# Side-chain changes in a minibinder against a JAB domain protein

A tyrosine near the end of a target helix stands out at this site, with both helices of a 63-residue minibinder resting against it. The target is a JAB domain-containing protein from Paenibacillaceae, similar to deubiquitination enzymes.

Target sequence: MTGFSNADSFPTLLQLPVQVRTLLEKDYEDRYPKEACGALFGHLSKETVIAENYLPLSNIAEDPRHAFAFDPVEWVRCCYAADLIGIYHSHPTSLPVPSSLDIQELQHFGSLLSVYLIGGRTTKEKPSGNIPDGFYVHAYSVVRRNNEAFSLRNLIMSC

Starting binder: MREEDKKIKLLEAYLNELKKYLKELKKEGFSKPIIDYFGKMIEAFQELIKELKEEEEEEEEEQ

Predicted structure:
């Protein structure tokens, strides 16, 4: 689902199968306290984006605890794939909502993306015992009106 | 339009957005490492697009 750019027909739903969500959570845990980041693959069916796979990518930002930057070669390989649908990154120590930096960086990714996912925890406190849902993913569609900057609109997620 | 042609057009549009972004970063005086990073990204996409166009030409000549 490459080339989707109609401002008035952006997707409204994301199917995020448990298998893909598990990959996002594992990547978050593996790289904590650095930002995890990577590419999402899948397809669009009507107004639903269907995520099928996640590929972690190297974070080569100068300060990877507070930013992400993809390795150019790794990213170009993902952009070659016909089924690239979006990206994911984590907020290791903040809420998984878009920051102003995220929106600024979106301006150079936006034409390739249908969806944008941010993962993180709701609290920095370590829970005692087993809390099943300490990891959250927020999903956004990437939207652009003519001649305007890219922005993020909430997507409804299902499994 | 062929699927390969659609992919090349998408990549060219993205490359143009990267070039515009790099131009803005230079005007705002961002550091050399940041400028070099986006420069390498642009070069990587230019090379990919070149390879895809050459592959189309080779396929046409072999027919």
């Amino acid at each position: 689902m490459t080339g989707f750019s109609n401002a008035d027909s952006f997707p409204t739903l994301l199917q995020l199968p448990v298998q893909v969500r598990t990959l996002l959570e594992k990547d978050y845990e593996d790289r904590y306290p650095k930002e995890a980041c990577g590419a999402l693959f899948g397809h669009l069916s009507k107004e639903t984006v269907i995520a099928e796979n996640y590929l972690p990518l190297s974070n080569i930002a100068e300060d990877p605890r507070h930013a992400f930057a993809f390795d150019p070669v790794e990213w170009v390989r993902c952009c070659y794939a016909a089924d690239l649908i979006g990206i994911y990154h984590s907020h290791p120590t903040s809420l998984p909502v878009p920051s102003s930096l995220d929106i600024q960086e979106l301006q150079h990714f936006g034409s390739l993306l249908s969806v944008y996912l941010i993962g993180g925890r709701t609290t920095k406190e370590k829970p005692s015992g087993n809390i099943p849902d300490g990891f959250y993913v927020h999903a956004y569609s990437v939207v652009r009106r003519n001649n305007e900057a890219f922005s993020l609109r909430n997507l409804i997620m299902s499994c | 339009m062929r699927e390969e042609d659609k992919k090349i057009k998408l990549l060219e549009a993205y490359l143009n957005e990267l070039k515009k972004y790099l131009k803005e970063l230079k005007k705002e005086g961002f550091s050399k490492p940041i400028i070099d990073y986006f420069g390498k990204m642009i070069e990587a996409f230019q090379e990919l697009i070149k390879e895809l166009k050459e592959e189309e030409e080779e396929e046409e000549e072999e027919q």

Every structure here is predicted, and every verdict on binding is computed from those models rather than measured. Each step makes one change to the incumbent, the best binder so far.

## Glutamate in place of Tyr37

Glutamate in place of Tyr37, on the binder's second helix, is predicted to impair binding. The tyrosine lies against target Ile60, Ala69, Phe70 and Pro72 and hydrogen-bonds to the Phe70 backbone. Glutamate cannot be placed reliably, so its contacts are unknown, but a carboxylate probably suits this nonpolar patch poorly. Tyrosine stays.

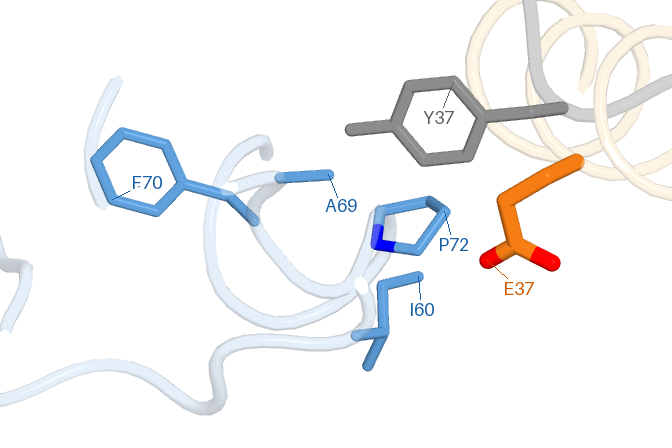
Glutamate (orange) in place of binder Tyr37 (gray), with target Ile60, Ala69, Phe70 and Pro72 in blue. In every panel, a dashed line is a polar contact in that particular model; the description keeps to bonds found in a majority of the models.

## Tyrosine in place of Phe38

Tyrosine in place of Phe38, next along the binder helix, is computed to be favorable. The phenylalanine leans on target His108, whereas the tyrosine hydrogen-bonds to target Glu105. The likely gain is the hydroxyl, which gives that carboxylate a partner without sacrificing the ring. The change is carried forward.

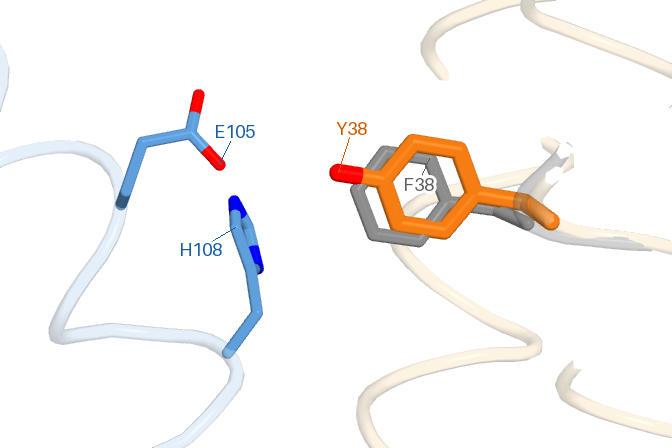
Tyrosine in place of binder Phe38, with target Glu105 and His108.

## Glycine in place of Tyr37

Glycine in place of the binder's Tyr37 is predicted to destabilize the complex. The resulting geometry is uncertain, but glycine has no side chain to cover target Ile60 and Pro72 or reach the Phe70 backbone, and it may loosen the helix too. The incumbent stands.

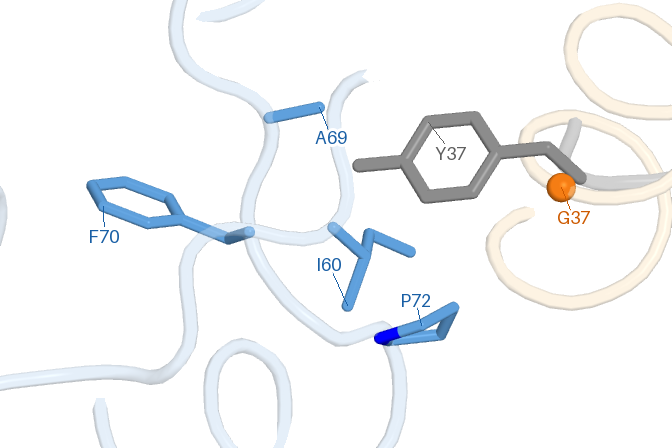
Glycine in place of binder Tyr37, with target Ile60, Ala69, Phe70 and Pro72.

## Lysine in place of Glu51

Lysine in place of Glu51, late in the binder's second helix, is computed to be neutral. Neither side chain keeps a lasting contact with the target, which presumably explains why reversing the charge matters so little. Glutamate is retained.

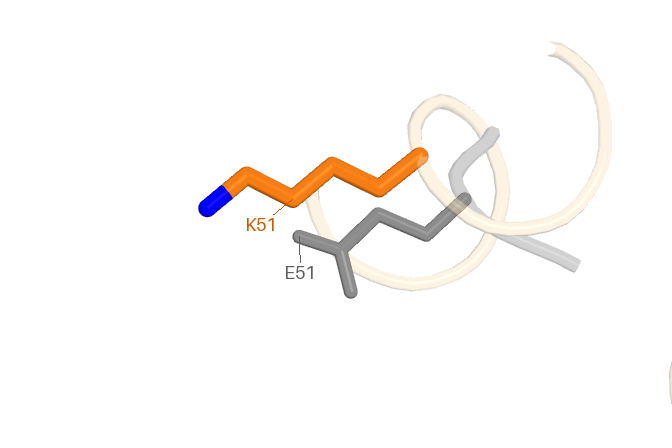
Lysine in place of binder Glu51, with no target residue near enough to draw.

## Lysine in place of Leu52

Lysine in place of the binder's Leu52 is predicted to improve binding greatly. Both residues pack against target Tyr80, but now Leu11, on the binder's first helix, also meets target Cys79 and Tyr80. Lysine can lay its methylenes on a ring while leaving its charge in water, which may let the helices settle better here. This design becomes the incumbent.

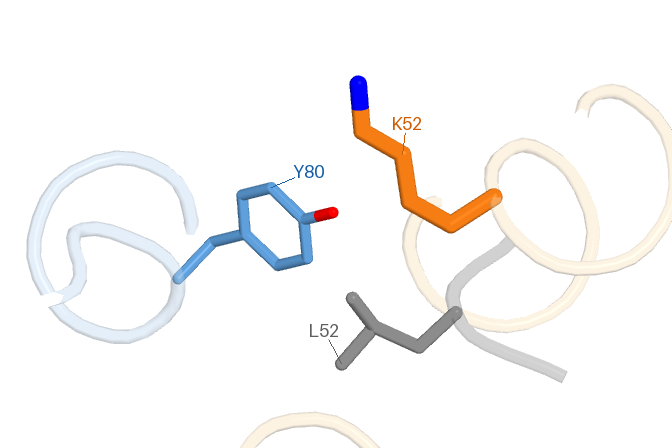
Lysine in place of binder Leu52, beside target Tyr80.

## Phenylalanine in place of Met41

Phenylalanine in place of Met41, midway along the binder's second helix, is computed to be strongly unfavorable. In the incumbent, methionine touches target Pro72, Trp75 and Phe109; the ring misses Phe109. Binder Lys40 picks up Pro72, but binder Phe45 loses Trp75. A flexible chain seems to fit where a rigid ring disturbs its neighbors, and methionine stays.

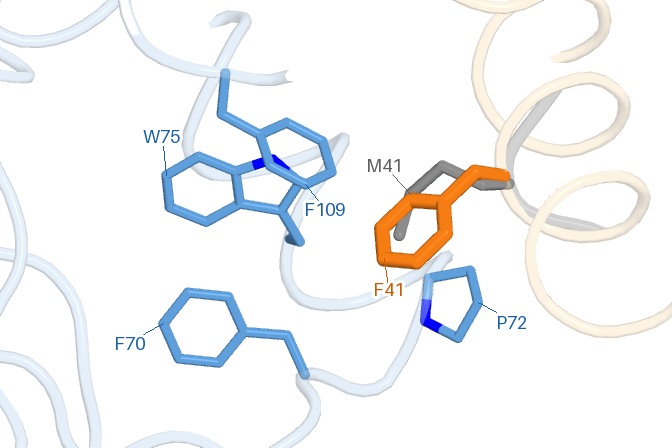
Phenylalanine in place of binder Met41, with target Phe70, Pro72, Trp75 and Phe109.

## Tyrosine in place of Leu48

With tyrosine in place of Leu48 on the binder's second helix, predicted binding is essentially unchanged. The ring keeps leucine's contacts with target Val76 and Tyr80 and adds Arg77. Meanwhile binder Ala44 shifts from target Val76 to Val73, binder Lys7 loses its hydrogen bond to the target Cys79 backbone, and binder Leu10 leaves target Leu112. Gains and losses appear to cancel, and leucine is kept.

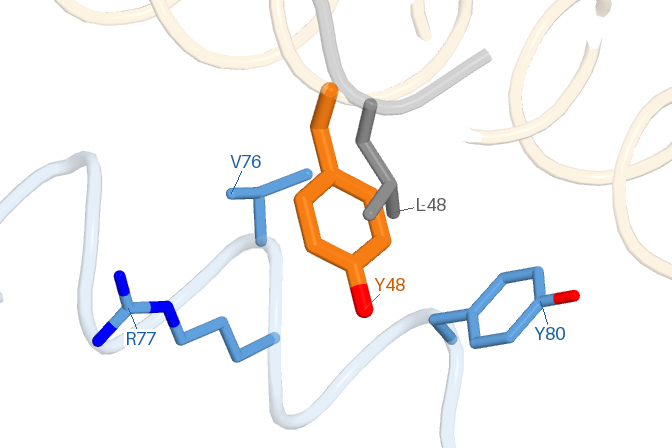
Tyrosine in place of binder Leu48, with target Val76, Arg77 and Tyr80.

## Tryptophan in place of Ala44

Tryptophan in place of Ala44, a turn earlier on that binder helix, is predicted to destabilize the complex severely. Alanine's methyl sits against target Pro72 and Val76. The model offers no trustworthy placement for tryptophan, though too little room for an indole is a reasonable guess. The change is dropped.

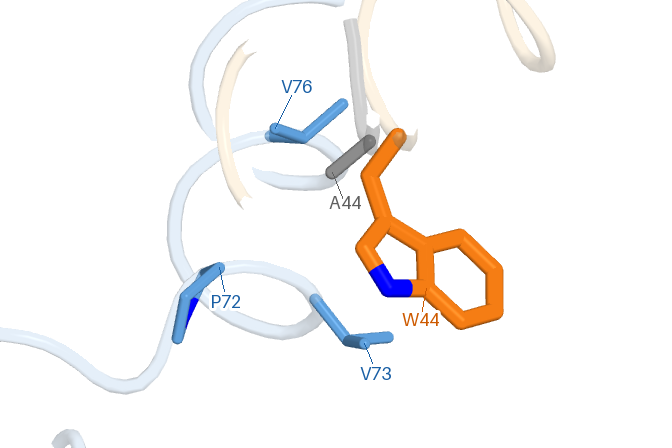
Tryptophan in place of binder Ala44, with target Pro72, Val73 and Val76.

## Tryptophan in place of Lys7

On the binder's first helix, tryptophan in place of Lys7 is computed to be unfavorable. Lysine lies along target Tyr80 and hydrogen-bonds to the backbone of Cys79 and Ala81. Tryptophan keeps the Cys79 bond, loses the other, and packs instead against target Cys79, Ala81, Ala82 and Leu84.

Elsewhere, binder Lys40, Leu48 and Lys52 gain contacts, while binder Leu11 leaves target Cys79 and Tyr80 and binder Ala44 leaves target Pro72. The new packing apparently cannot replace an amine among the exposed carbonyls at the end of a helix. Lysine remains.

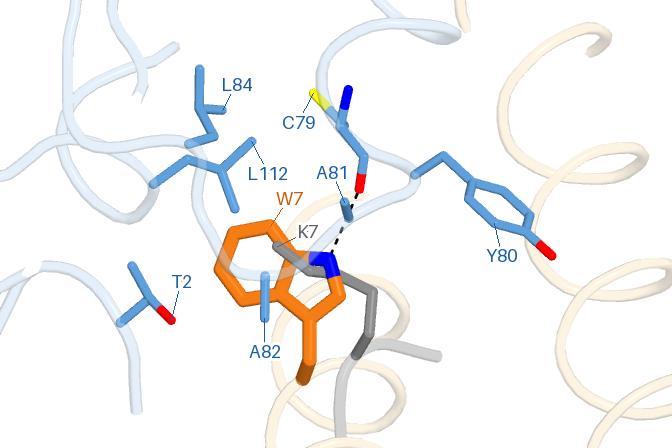
Tryptophan in place of binder Lys7, with target residues including Cys79, Tyr80, Ala81, Ala82 and Leu84.

## Phenylalanine in place of Tyr37

Phenylalanine in place of the binder's Tyr37 is predicted to impair binding sharply. The ring still covers target Ile60, Ala69 and Pro72, but the hydrogen bond to the Phe70 backbone is gone. This step isolates the hydroxyl and suggests, consistent with glutamate and glycine, that the position needs a donor held at the tip of a ring. Tyrosine is kept.

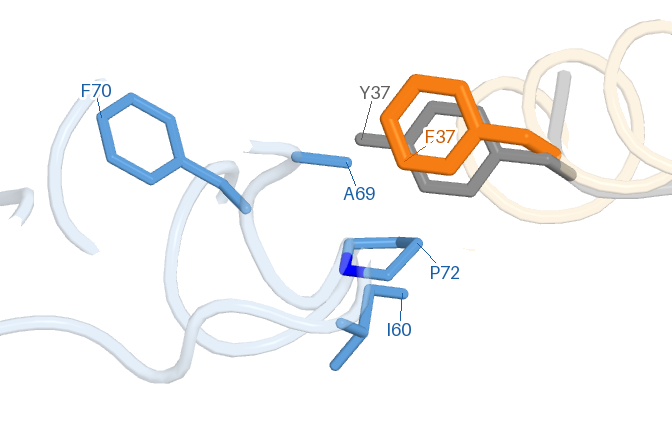
Phenylalanine in place of binder Tyr37, with target Ile60, Ala69, Phe70 and Pro72.

## Glycine in place of Lys52

Glycine in place of the binder's Lys52 is computed to be highly unfavorable. The position loses its hold on target Tyr80, and binder Ala44 parts from target Pro72. Both leucine and lysine reach that tyrosine, so lost packing is a plausible cause, perhaps along with a frayed helix. The incumbent holds.

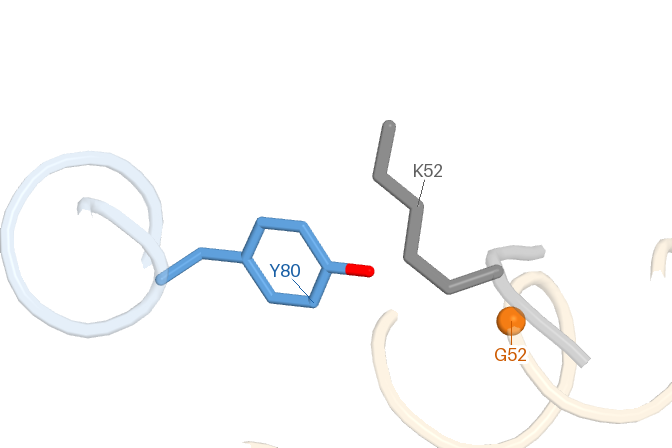
Glycine in place of binder Lys52, beside target Tyr80.

## Valine in place of Leu48

Valine in place of the binder's Leu48 is predicted to destabilize the complex markedly. Leucine spans target Val76 and Tyr80, while valine reaches only Val76. It is probably too short, and its branching near the backbone is less suited to a helix. Leucine stays.

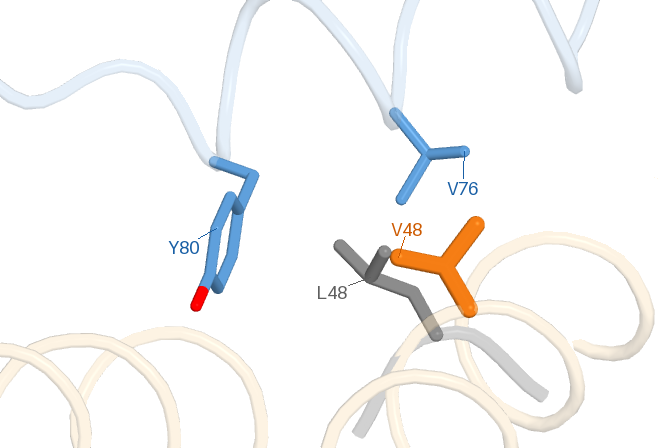
Valine in place of binder Leu48, with target Val76 and Tyr80.

## Histidine in place of Leu48

Histidine in place of the binder's Leu48 is predicted to impair binding greatly. Like leucine, it touches target Val76 and Tyr80, so the contacts do not explain the loss. Since the larger tyrosine is tolerated, the cost of burying a polar imidazole is a likelier cause than bulk. The change is not kept.

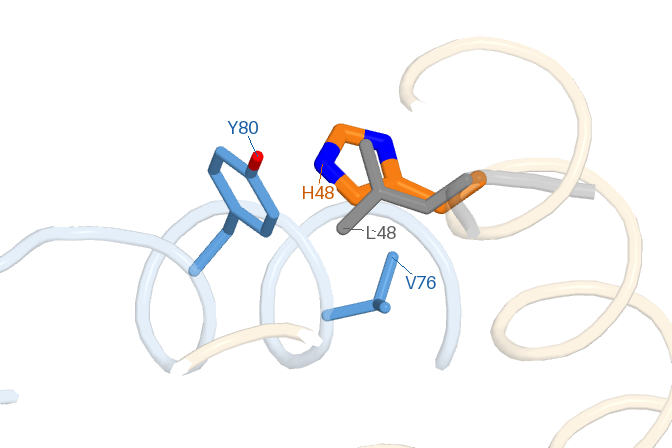
Histidine in place of binder Leu48, with target Val76 and Tyr80.

## Histidine in place of Tyr14

Histidine in place of Tyr14, on the binder's first helix, is predicted to stabilize the complex. Tyrosine hydrogen-bonds to the target His108 backbone and packs against His108, Phe109 and Leu112. Histidine retains Leu112 and bonds to target Ser111 instead. The smaller ring may better match this partly polar surface, even with less packing. The incumbent now carries His14.

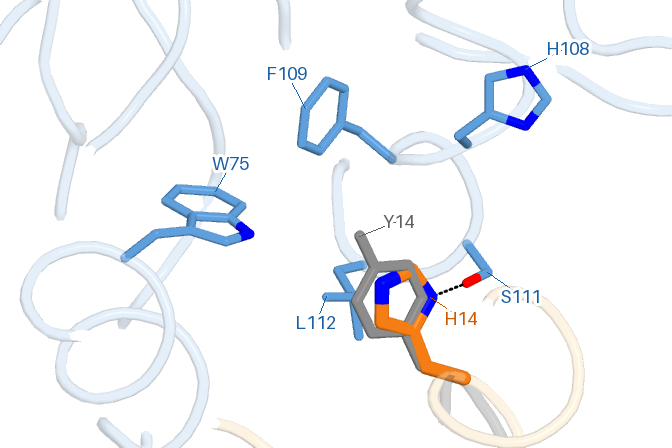
Histidine in place of binder Tyr14, with target Trp75, His108, Phe109, Ser111 and Leu112.

## Lysine in place of Glu4

Near the binder's amino terminus, lysine in place of Glu4 makes no appreciable difference to computed binding. Either residue only grazes target Tyr80, so the position seems too peripheral for its charge to count. Glutamate stays.

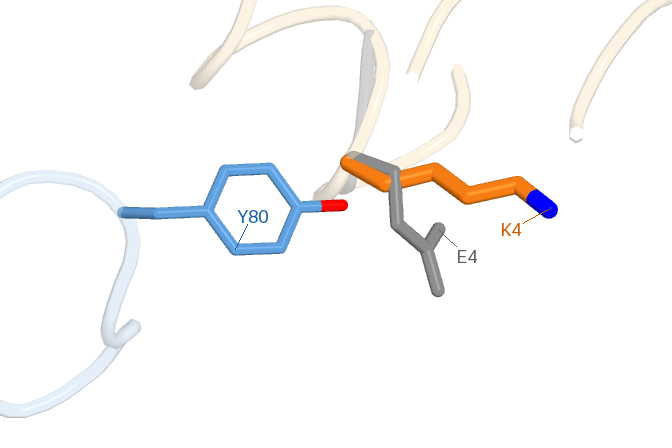
Lysine in place of binder Glu4, with target Tyr80.

## Asparagine in place of Lys7

Asparagine in place of the binder's Lys7 is computed to be very unfavorable. The hydrogen bonds to the backbone of target Cys79 and Ala81 disappear, and asparagine merely brushes Tyr80 and Ala82. It is probably too short to reach the carbonyls, and a new contact between binder His14 and target Phe109 does not compensate. Lysine is retained.

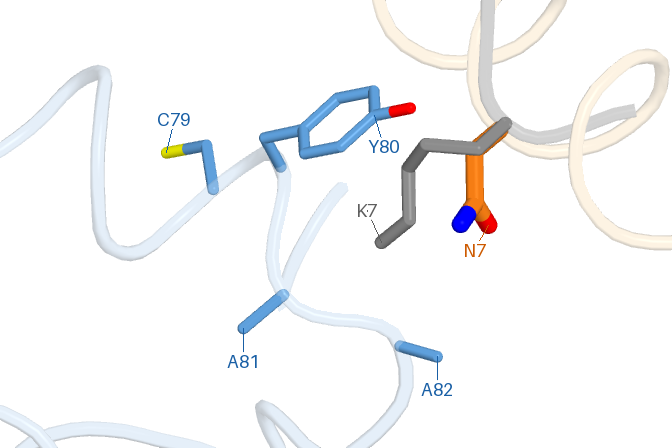
Asparagine in place of binder Lys7, with target Cys79, Tyr80, Ala81 and Ala82.

## The design with Tyr38, Lys52 and His14

The best design has tyrosine in place of Phe38, lysine in place of Leu52 and histidine in place of Tyr14. It is predicted to bind far better than the starting binder, and its interface is modelled with confidence.

Final binder: MREEDKKIKLLEAHLNELKKYLKELKKEGFSKPIIDYYGKMIEAFQELIKEKKEEEEEEEEEQ

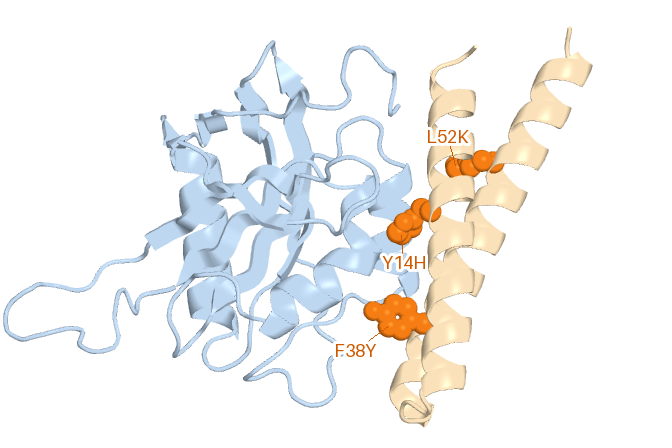
The whole final complex, with the target pale blue, the binder pale orange and the side chains that differ from the start as orange spheres.

## What this target wants from a binder

The predictions favor a closely fitted nonpolar stripe on the binder's second helix, facing target Pro72, Trp75, Val76, Cys79 and Tyr80. It consists of flexible Met41, small Ala44, the untested Phe45, and Leu48, where tyrosine does about as well. Around target Tyr80 they favor long lysines: binder Lys52 against the ring, and binder Lys7 reaching the backbone of target Cys79 and Ala81.

They also favor rings that can hydrogen-bond, pairing binder Tyr37 with the target Phe70 backbone, binder Tyr38 with target Glu105, and binder His14 with target Ser111.

In the binder, the models argue against losing the hydroxyl at 37, a rigid ring at 41, great bulk at 44, a short or strongly polar residue at 48, glycine at 52, and giving up the long amine at 7. Reversing the charge at peripheral positions 4 and 51 is predicted to gain nothing.